A tryptophan dominates this site: broad, flat and mostly nonpolar, it gives a binder a large surface to cover. It belongs to an acyl carrier protein from Protofrankia, and the binder is a nanobody. Nothing here has been tested at the bench: the structures are computed, and each edit's effect is called from how favorably a structure prediction model rates the interface.

Target, acyl carrier protein: QPTNPVRPAPAEPAEQRPDAERAADVRAEIQRHTGDERRRVIAKHLVETVRELLGLRARRVSTSATFAELGLDSLRALELRERIQQLFEVSIPVASIWEHPTIAELSAYLDELL

Starting nanobody: QVQLQESGGGLVQPGGSLRLSCSASGSLSNIFAMGWYRQALGKQRELVANIVLGRKIYYIDSVKGRFTISRDNAKNMVYLQMNSLKPEDTAVYFCNALLLDPGDPNKVYEYWGQGTQVTVSS

This is the structural model for those sequences.
């Protein structure tokens, strides 16, 4: 009979993690890196977020293409901003998505804010 | 509360040039981005070029070096100079503007013109 020394966190499917736990994981990962590595971690999370918004399953997402070229319309761009604010726990101007309209540029901007 | 009107489209031979104009009227002080999109027959509308915050300019790769976007704030105009035109540039071209809500910094309004046809044909 196994002992129960520590109660595990409730088991959830990976795709249904609470947003607060996801943000904490992302923050911890970013804090473990500096310089170019930190920017790449930020870009990785932006790629995942854009893929989710556009339903782009295992397709490659170019970090140098504009969000408009990737198929993000204005409403989806506003939702991207909201998800970024939740995921990275930052506040960014509405115009930021259009001023930094590629994952590469937006990652650089976020790196400066964090 | 922003109205956009395109002009300058037409029929042109390959290698030719056209200048599209977009006249904006209404409350223009809150516009943070203006640009041009195009839609070819049977295709989805795609970005061609935009100007963000009056200074940062983006083009899609297929038009770089051939097209130039510019803005004249005094006349409330945005232009697209199209040089070295190719049959692939044939499309309806739409002017677009993005405007910040003056009372809610989290709201954006998007305005479109009616479009102007550009046909590049020999």
């Amino acid at each position: 009979q196994p002992t129960n020394p520590v109660r595990p966190a409730p088991a959830e499917p990976a795709e249904q993690r609470p947003d607060a736990e996801r943000a904490a994981d992302v923050r911890a990962e970013i804090q473990r890196h500096t310089g170019d590595e930190r920017r790449r971690v930020i870009a990785k999370h932006l790629v995942e977020t854009v893929r989710e918004l556009l339903g782009l399953r295992a397709r490659r997402v170019s970090t140098s293409a504009t969000f408009a070229e990737l198929g993000l319309d204005s409403l989806r761009a506003l939702e991207l901003r909201e998800r970024i604010q939740q995921l990275f726990e930052v506040s960014i101007p509405v115009a930021s998505i259009w001023e930094h309209p590629t994952i590469a540029e937006l990652s650089a901007y976020l790196d400066e804010l964090l | 509360q922003v109205q956009l009107q395109e002009s300058g489209g037409g029929l042109v031979q390959p290698g030719g040039s056209l200048r599209l104009s977009c006249s904006a009227s209404g409350s223009l002080s809150n516009i943070f981005a203006m640009g041009w999109y195009r839609q070819a027959l049977g295709k989805q509308r795609e970005l061609v070029a935009n100007i963000v915050l009056g200074r940062k300019i983006y083009y899609i790769d297929s038009v770089k070096g051939r097209f130039t976007i510019s803005r004249d704030n005094a006349k409330n105009m945005v232009y697209l100079q199209m040089n070295s035109l190719k049959p692939e540039d044939t499309a309806v071209y739409f002017c677009n503007a993005l405007l910040l809500d003056p009372g809610d910094p989290n709201k954006v309004y998007e305005y479109w013109g009616q479009g102007t046809q550009v046909t590049v044909s020999s």

Numbering runs sequentially along each chain shown. The tryptophan is the target's Trp98. In the starting design, the binder's Phe32 (CDR1), Val52 (CDR2), Leu98 and Val108 (both CDR3) rest against it, with the target's Leu78, Val94 and Ala95 extending the nonpolar patch. Around this lie charged and polar groups. The target's Glu99 and Glu105 meet the binder's Lys56 and Tyr58, its Arg81 meets Asn106, and its Ser74 meets Glu110. This starting design is the first baseline.

## Step 1: positions 28 and 105

The edits are leucine 28 to isoleucine in CDR1 and proline 105 to glutamate in CDR3. Predicted binding is unchanged, and the baseline stays as it is. Neither Leu28 nor its replacement settles against the target. Position 105 only grazes the target's Val94, as proline and as glutamate alike. With so little contact at stake, a flat result is probably what to expect.

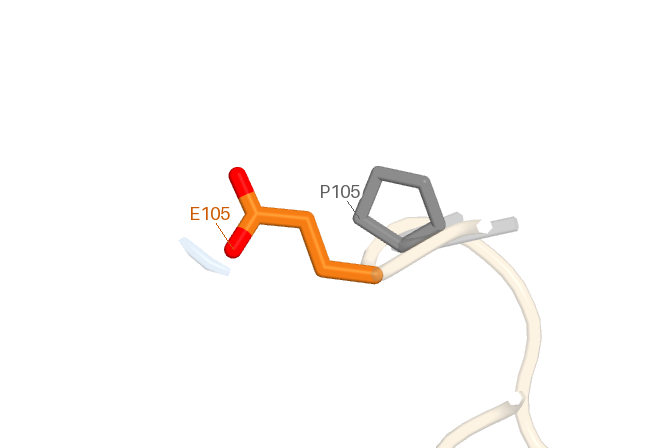
Binder proline 105 to glutamate, old side chain gray and new one orange, with no target residue close enough to be drawn. Dashes in these pictures mark polar contacts in a single prediction; some don't hold up in repeat predictions, and the text doesn't count them.

## Step 2: positions 56 and 108

Lysine 56 to histidine in CDR2 is paired with valine 108 to tryptophan in CDR3. Predicted binding holds level, so the baseline stands. The contacts, however, are rearranged as the pose shifts. Lys56 bonds to the backbone of the target's Glu99 and forms a salt bridge with its Glu105; His56 only brushes Trp98. Trp108 gives up Val94 and Trp98, keeps Leu78, and picks up the target's Arg7 and Leu75. Elsewhere Phe32 gains Val94, while Leu47, Val52 and Tyr58 each lose a contact. Possibly the larger aromatic surface offsets the lost polar contacts.

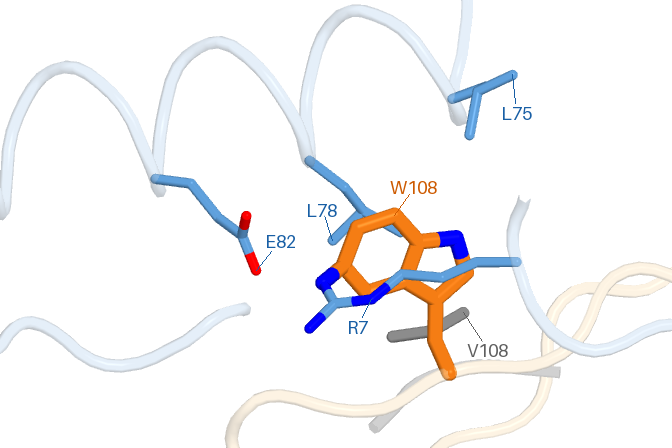
Binder valine 108 to tryptophan, with the old binder laid onto the new pose and the target's Arg7, Leu75, Leu78 and Glu82 drawn.

## Step 3: positions 56 and 98

Histidine is tried again at lysine 56, now with leucine 98 to alanine in CDR3. This is a poorer predicted binder, and the baseline is kept. Leu98 covers part of the target's Trp98, but the model does not place the variant reliably enough to read its new contacts. Since histidine 56 is tolerated in step 2, suspicion falls on alanine 98, whose small side chain offers the tryptophan less nonpolar surface.

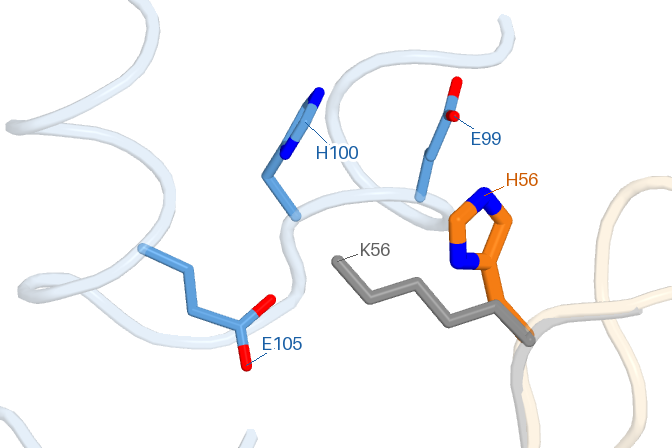
Binder lysine 56 to histidine, with the variant laid onto the earlier design's pose and the target's Glu99, His100 and Glu105 drawn.

## Step 4: positions 103 and 110

Both edits are in CDR3: glycine 103 to glutamate and glutamate 110 to aspartate. Predicted binding is reduced, and neither edit is kept. Gly103 has no firm contact to lose, whereas Glu110 hydrogen-bonds to the target's Ser74. The variant's own contacts cannot be read with confidence. Aspartate keeps the charge but is shorter, so it may not reach the serine as well; the glutamate at 103 could also contribute.

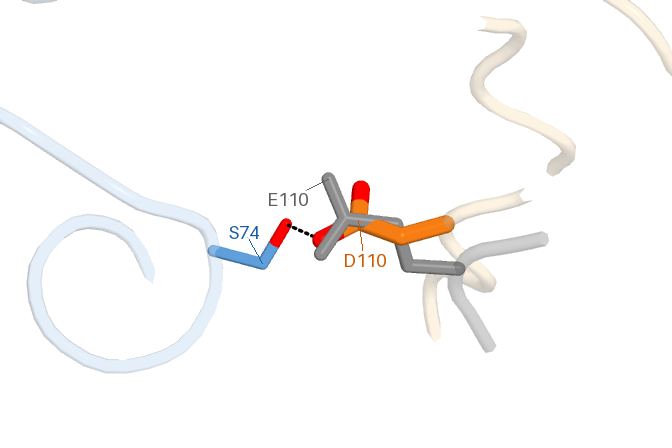
Binder glutamate 110 to aspartate, beside the target's Ser74.

## Step 5: positions 105 and 106

Proline 105 to glutamate returns, this time beside asparagine 106 to arginine in CDR3. The pair makes a poorer predicted binder, and the baseline does not move. Asn106 hydrogen-bonds to the target's Arg81; what replaces that bond is not predicted clearly. Glutamate 105 does no visible harm in step 1, so arginine 106 is the likelier problem, perhaps because it sets one positive charge near another.

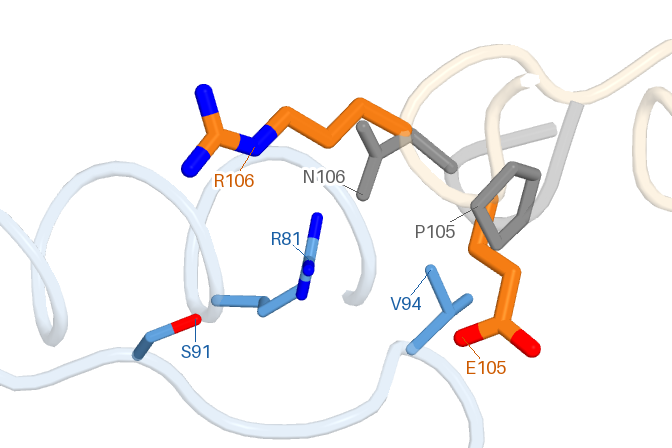
Binder proline 105 to glutamate and asparagine 106 to arginine, with the target's Arg81, Ser91 and Val94 drawn.

## Step 6: positions 52 and 98

Here valine 52 becomes tyrosine in CDR2 and leucine 98 becomes glutamate in CDR3. Predicted binding is reduced, and the baseline remains. Both original side chains lie against the target's Trp98, and Val52 also touches its Glu99. No trustworthy placement emerges for the replacements. A charged glutamate is probably a poor substitute for leucine against a largely nonpolar ring, though tyrosine 52 may share the blame.

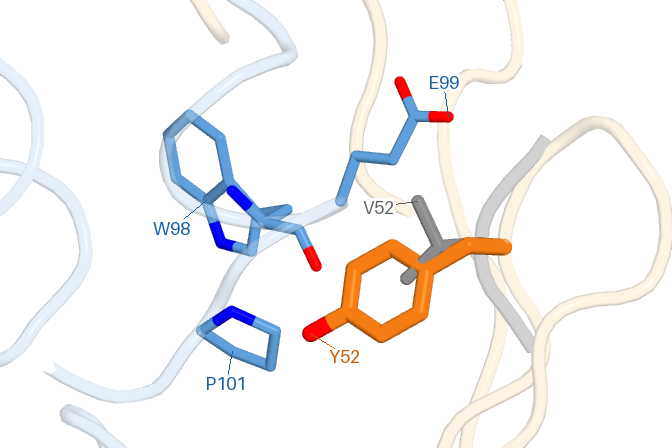
Binder valine 52 to tyrosine, with the variant laid onto the earlier design's pose and the target's Trp98, Glu99 and Pro101 drawn.

## Step 7: positions 100 and 108

Two CDR3 residues take on aromatic rings: leucine 100 to phenylalanine and valine 108 to tyrosine. The result is a poorer predicted binder, so the baseline is retained. Leu100 sits against the target's Val94, and Val108 touches Leu78, Val94 and Trp98. The model is unsure where the new rings go. Their added bulk may not fit this patch, but the pair does not show which ring matters more.

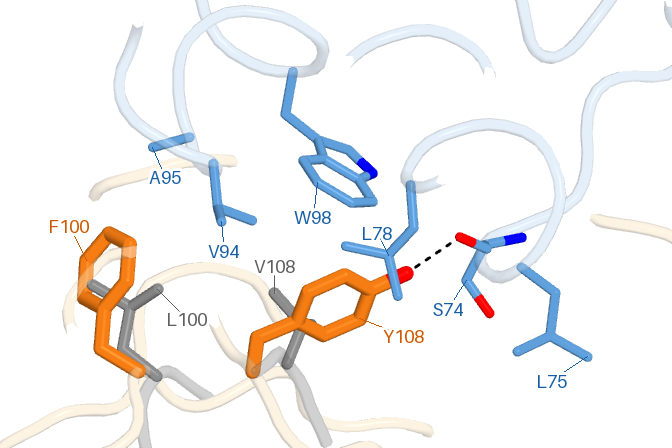
Binder leucine 100 to phenylalanine and valine 108 to tyrosine, with the target's Ser74, Leu75, Leu78, Val94, Ala95 and Trp98 drawn.

## Step 8: positions 33 and 106

Alanine 33 to valine in CDR1 comes with asparagine 106 to serine in CDR3. Predicted binding is improved, and both edits enter the baseline. Ala33 makes no steady contact with the target, while Val33 reaches its Trp98. At 106 the hydrogen bond to the target's Arg81 disappears, leaving serine with only slight contact there and at Leu78. The extra nonpolar contact at 33 may outweigh that loss, but the two effects are not separated.

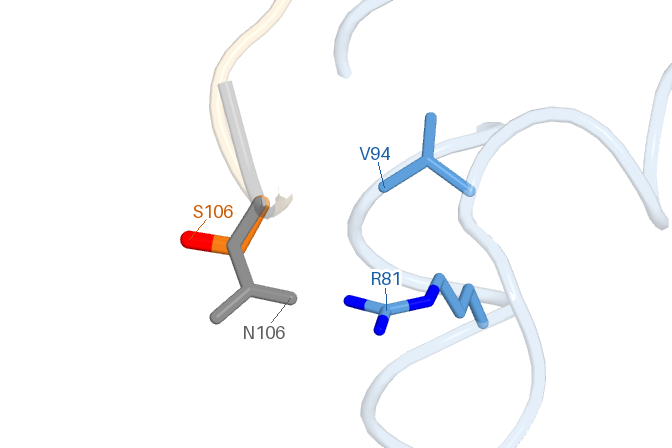
Binder asparagine 106 to serine, with the target's Arg81 and Val94 drawn.

## Step 9: positions 58 and 105

Tyrosine 58 to histidine in CDR2 joins proline 105 to glutamate in CDR3. The variant is a better predicted binder, and the baseline now carries both. The contacts do not explain why. His58 still rests against the target's Pro101 but loses the tyrosine's hydrogen bond to the target's Glu105. The binder's new Glu105 merely skims Val94, just as the proline does.

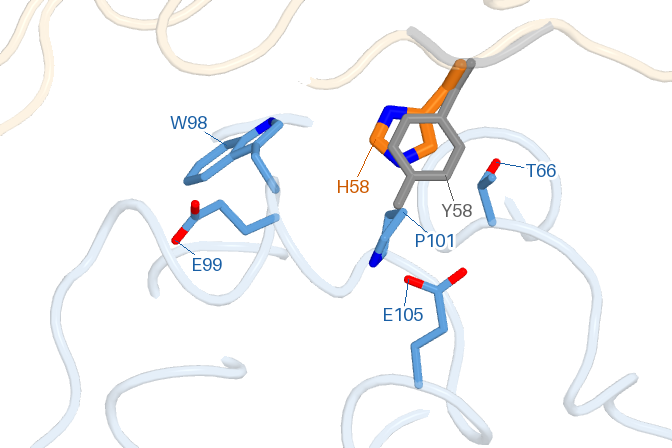
Binder tyrosine 58 to histidine, with the target's Thr66, Trp98, Glu99, Pro101 and Glu105 drawn.

## Step 10: positions 52 and 56

In CDR2, valine 52 goes to tyrosine and lysine 56 to asparagine. Predicted binding is sharply reduced, and the baseline is left alone. Val52 lies against the target's Trp98 and Glu99. Lys56 bonds to the backbone of Glu99 and forms a salt bridge with the target's Glu105. The new contacts are too uncertain to describe, but neutral asparagine cannot replace that salt bridge, which probably accounts for part of the drop.

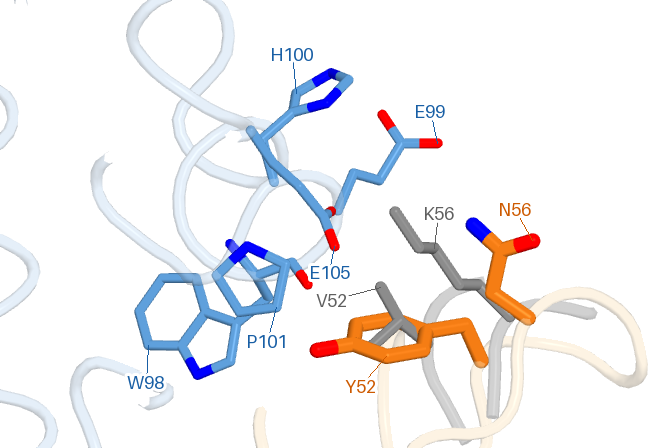
Binder valine 52 to tyrosine and lysine 56 to asparagine, with the variant laid onto the earlier design's pose and the target's Trp98, Glu99, His100, Pro101 and Glu105 drawn.

## Step 11: positions 32 and 33

Two CDR1 neighbors are edited: phenylalanine 32 to leucine and valine 33 to aspartate. This is a much poorer predicted binder, and neither edit is adopted. Phe32 covers the target's Ala95 and Trp98, and Val33 adds to the contact with Trp98. The model cannot settle the replacements. A charged aspartate in place of valine likely suits this nonpolar surface badly, and losing the phenylalanine ring may add to the damage.

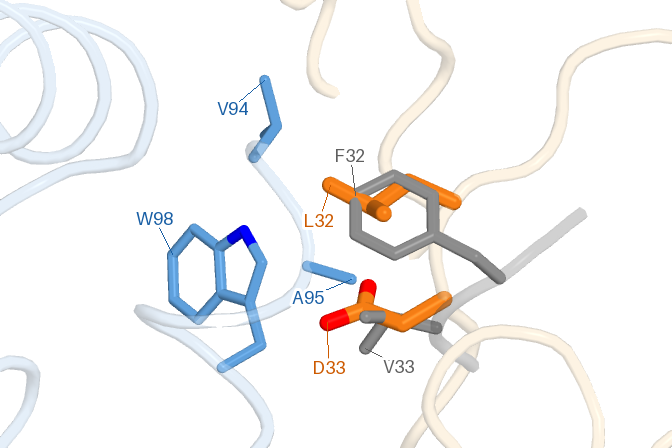
Binder phenylalanine 32 to leucine and valine 33 to aspartate, with the target's Val94, Ala95 and Trp98 drawn.

## Step 12: positions 100 and 108

Leucine 100 to glycine is combined with valine 108 to tyrosine, both in CDR3. Predicted binding falls a long way, and the baseline holds. In this baseline Leu100 only grazes the target's Val94, while Val108 rests against Leu78 and Val94. The variant's contacts remain unresolved. Glycine has no side chain to offer a nonpolar patch, which may hurt, but tyrosine 108 is also present in the weaker variant of step 7.

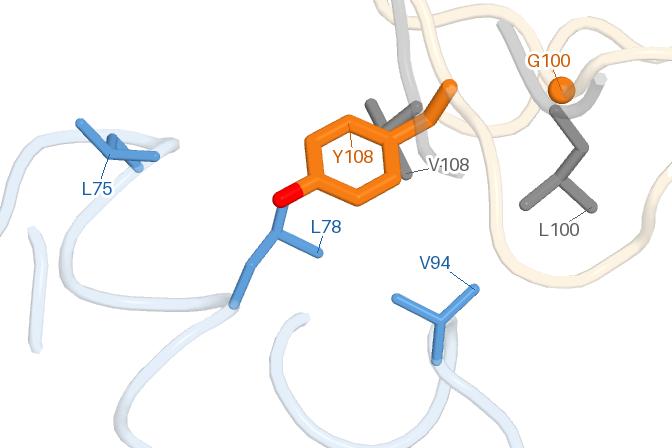
Binder leucine 100 to glycine and valine 108 to tyrosine, with the variant laid onto the earlier design's pose and the target's Leu75, Leu78 and Val94 drawn.

## Step 13: positions 53 and 98

Leucine 53 to arginine in CDR2 is tested with leucine 98 to isoleucine in CDR3. Predicted binding is improved, and both edits are carried forward. Leu53 rests against the target's Glu99; Arg53 forms a salt bridge with it, a natural match of opposite charges that may favor the variant. Ile98 keeps its place on the target's Trp98. Nearby, Phe32 gains Glu99, Leu100 gains Ala95 and the binder's Glu105 gains Pro93, while Val52 loses Glu99 and Val108 loses Val94.

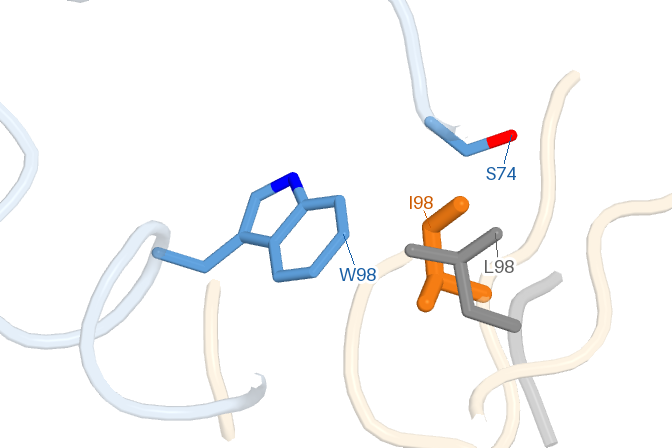
Binder leucine 98 to isoleucine, with the target's Ser74 and Trp98 drawn.

## Step 14: positions 53 and 56

Arginine 53 goes back to leucine while lysine 56 becomes arginine, both in CDR2. The variant is a much poorer predicted binder, so the baseline is unchanged. Leu53 finds no steady contact, and the salt bridge to the target's Glu99 is gone. Arg56 keeps Pro101 and the salt bridge to the target's Glu105, but not lysine's hydrogen bond to the backbone of Glu99. Losing a charge pair at 53 is a plausible cause, though not an isolated one.

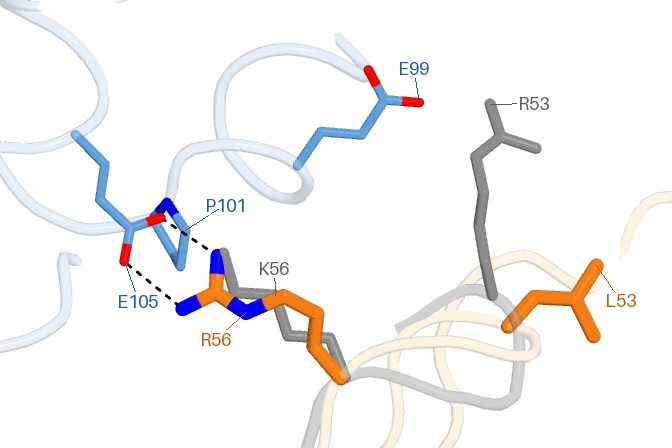
Binder arginine 53 to leucine and lysine 56 to arginine, with the target's Glu99, Pro101 and Glu105 drawn.

## Step 15: positions 105 and 106

In CDR3, glutamate 105 is edited to aspartate and serine 106 to asparagine, the residue the starting design has there. Predicted binding is improved, and the baseline takes up both. The binder's Glu105 touches the target's Pro93 and shares a backbone hydrogen bond with Val94. Asp105 touches both residues, bonds to the backbone of Val94, and adds a salt bridge and a backbone hydrogen bond to Arg81. Asn106 restores its own hydrogen bond to Arg81, and Val108 gains Ser74, Leu78 and Val94. Better pairing with the positive arginine probably helps, but the edits share the credit.

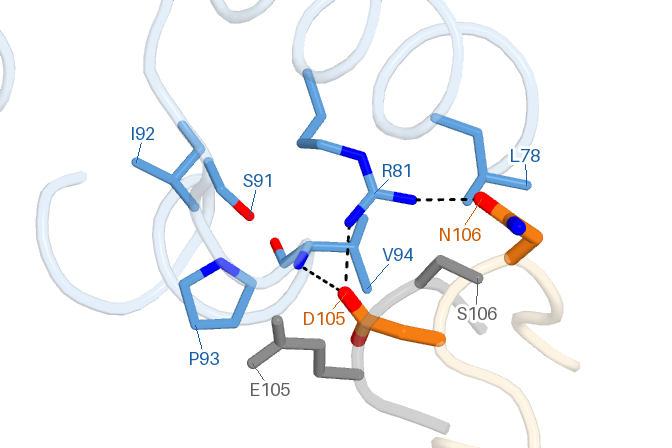
Binder glutamate 105 to aspartate and serine 106 to asparagine, with the target's Leu78, Arg81, Ser91, Ile92, Pro93 and Val94 drawn.

## Step 16: positions 100 and 107

Leucine 100 to aspartate and lysine 107 to phenylalanine are both CDR3 edits. Predicted binding is greatly reduced, and the baseline stays put. Leu100 rests against the target's Ala95, which Asp100 scarcely meets; a charge is probably unwelcome there. Position 107 has only marginal contact before and after, moving from Leu78 to Val94. Asp105 gains a backbone hydrogen bond with Val94, but Phe32 loses Glu99, Lys56 loses Pro101 and His58 loses its hydrogen bond to the target's Glu69.

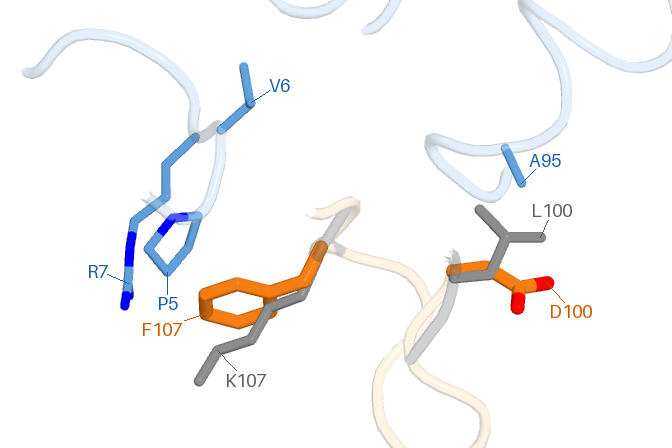
Binder leucine 100 to aspartate and lysine 107 to phenylalanine, with the old binder laid onto the new pose and the target's Pro5, Val6, Arg7 and Ala95 drawn.

## Step 17: positions 55 and 100

Arginine 55 to asparagine in CDR2 accompanies leucine 100 to tyrosine in CDR3. This too is a much poorer predicted binder, and the baseline is kept. Position 55 has no steady contact in either form. Tyr100 actually touches more than leucine does, adding Val94 to Ala95, so its own contacts do not explain the fall. Val52 gains Glu99, but Phe32 loses Glu99, Lys56 loses Pro101 and Asp105 loses Pro93.

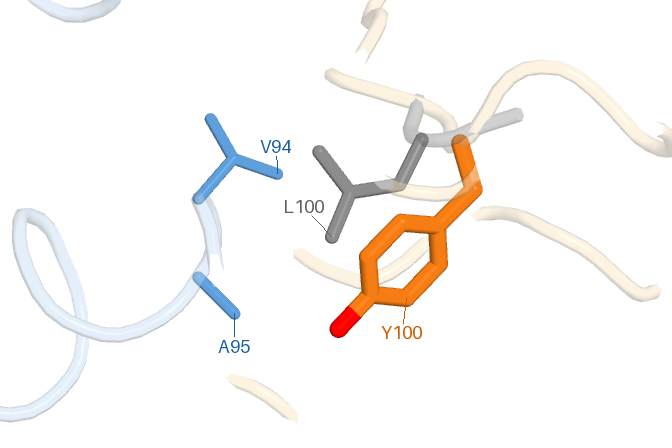
Binder leucine 100 to tyrosine, with the target's Val94 and Ala95 drawn.

## Step 18: positions 58 and 110

Histidine 58 to threonine in CDR2 is joined by glutamate 110 to leucine in CDR3. Predicted binding drops steeply, leaving the baseline as it was. His58 touches the target's Thr66 and hydrogen-bonds to Glu69, while Glu110 bonds to both the side chain and the backbone of Ser74. The variant's contacts are not reliably predicted. Leucine's nonpolar side chain cannot make those hydrogen bonds to Ser74, a likely but unisolated part of the loss.

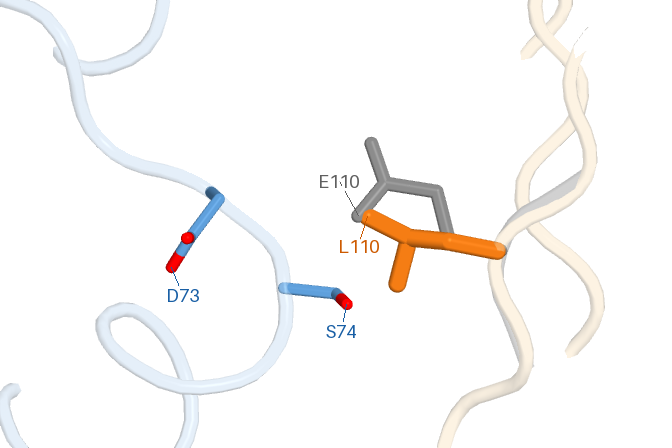
Binder glutamate 110 to leucine, with the variant laid onto the earlier design's pose and the target's Asp73 and Ser74 drawn.

## Step 19: positions 53 and 98

Arginine 53 to phenylalanine in CDR2 is tried with isoleucine 98 to asparagine in CDR3. The pair is a much poorer predicted binder, and the baseline stands. Phe53 has no steady contact, so the salt bridge to the target's Glu99 is lost. Asn98 trades Trp98 for a hydrogen bond to Ser74, and the pose shifts. Leu47 gains Thr66, but Phe32, Lys56 and His58 lose contacts with Glu99, Pro101 and Glu69. Swapping a charge for a ring and a nonpolar side chain for a polar one probably suits neither spot.

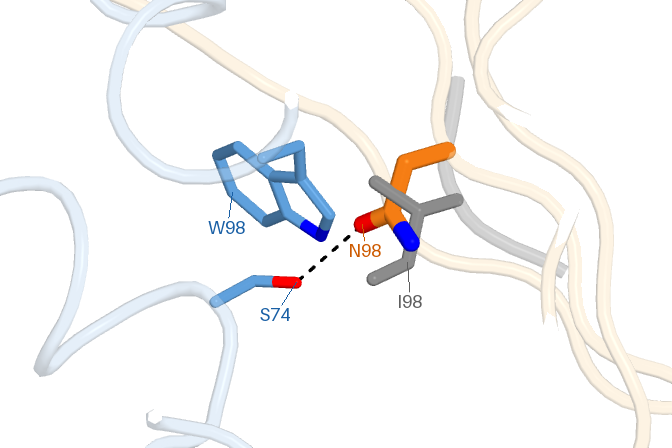
Binder isoleucine 98 to asparagine, with the target's Ser74 and Trp98 drawn.

## The best design and what the site wants

The best design overall is the baseline set in step 15, a far better predicted binder than the starting one. It differs from the start by valine 33, arginine 53, histidine 58, isoleucine 98 and aspartate 105.

Best design: QVQLQESGGGLVQPGGSLRLSCSASGSLSNIFVMGWYRQALGKQRELVANIVRGRKIHYIDSVKGRFTISRDNAKNMVYLQMNSLKPEDTAVYFCNAILLDPGDDNKVYEYWGQGTQVTVSS

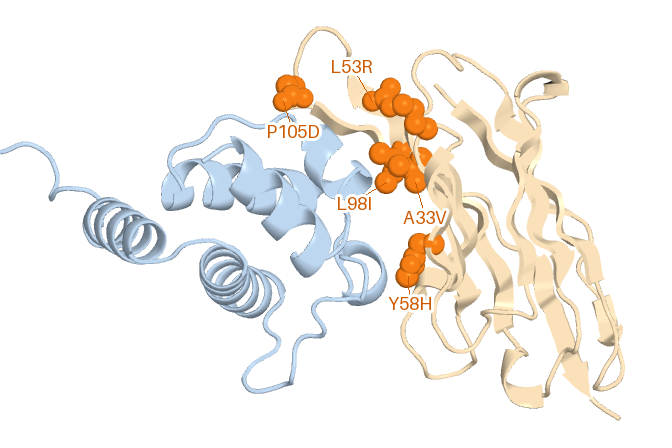
The whole best complex, target pale blue and binder pale orange, with the side chains that differ from the start shown as orange spheres.

The predictions favor covering the target's Trp98 and its nonpolar neighbors with Phe32, Val33, Val52, Ile98, Leu100 and Val108. At 98, leucine and isoleucine both serve, while variants with alanine, glutamate or asparagine fare worse. At 100, every replacement tried comes with a loss, whether larger, smaller or charged. Tyrosine does poorly in each pairing at 52 and 108, though tryptophan 108 is tolerated once, in a shifted pose.

Around that patch, charge and hydrogen bonding matter. Position 53 favors arginine, facing the target's Glu99, and 56 favors lysine, which also reaches the target's Glu105; histidine 56 is tolerated in one pairing. Near Arg81, the predictions favor aspartate at 105 and asparagine at 106, and caution against arginine at 106. Glutamate suits 110, opposite Ser74, better than the aspartate or leucine variants. Histidine 58 belongs to the best design, but the reason for its benefit is unclear.

What to avoid, on this evidence, is a charge against the nonpolar patch or the loss of a charge partner at its rim. Because every step changes two residues at once, these remain leanings rather than proven rules for single positions.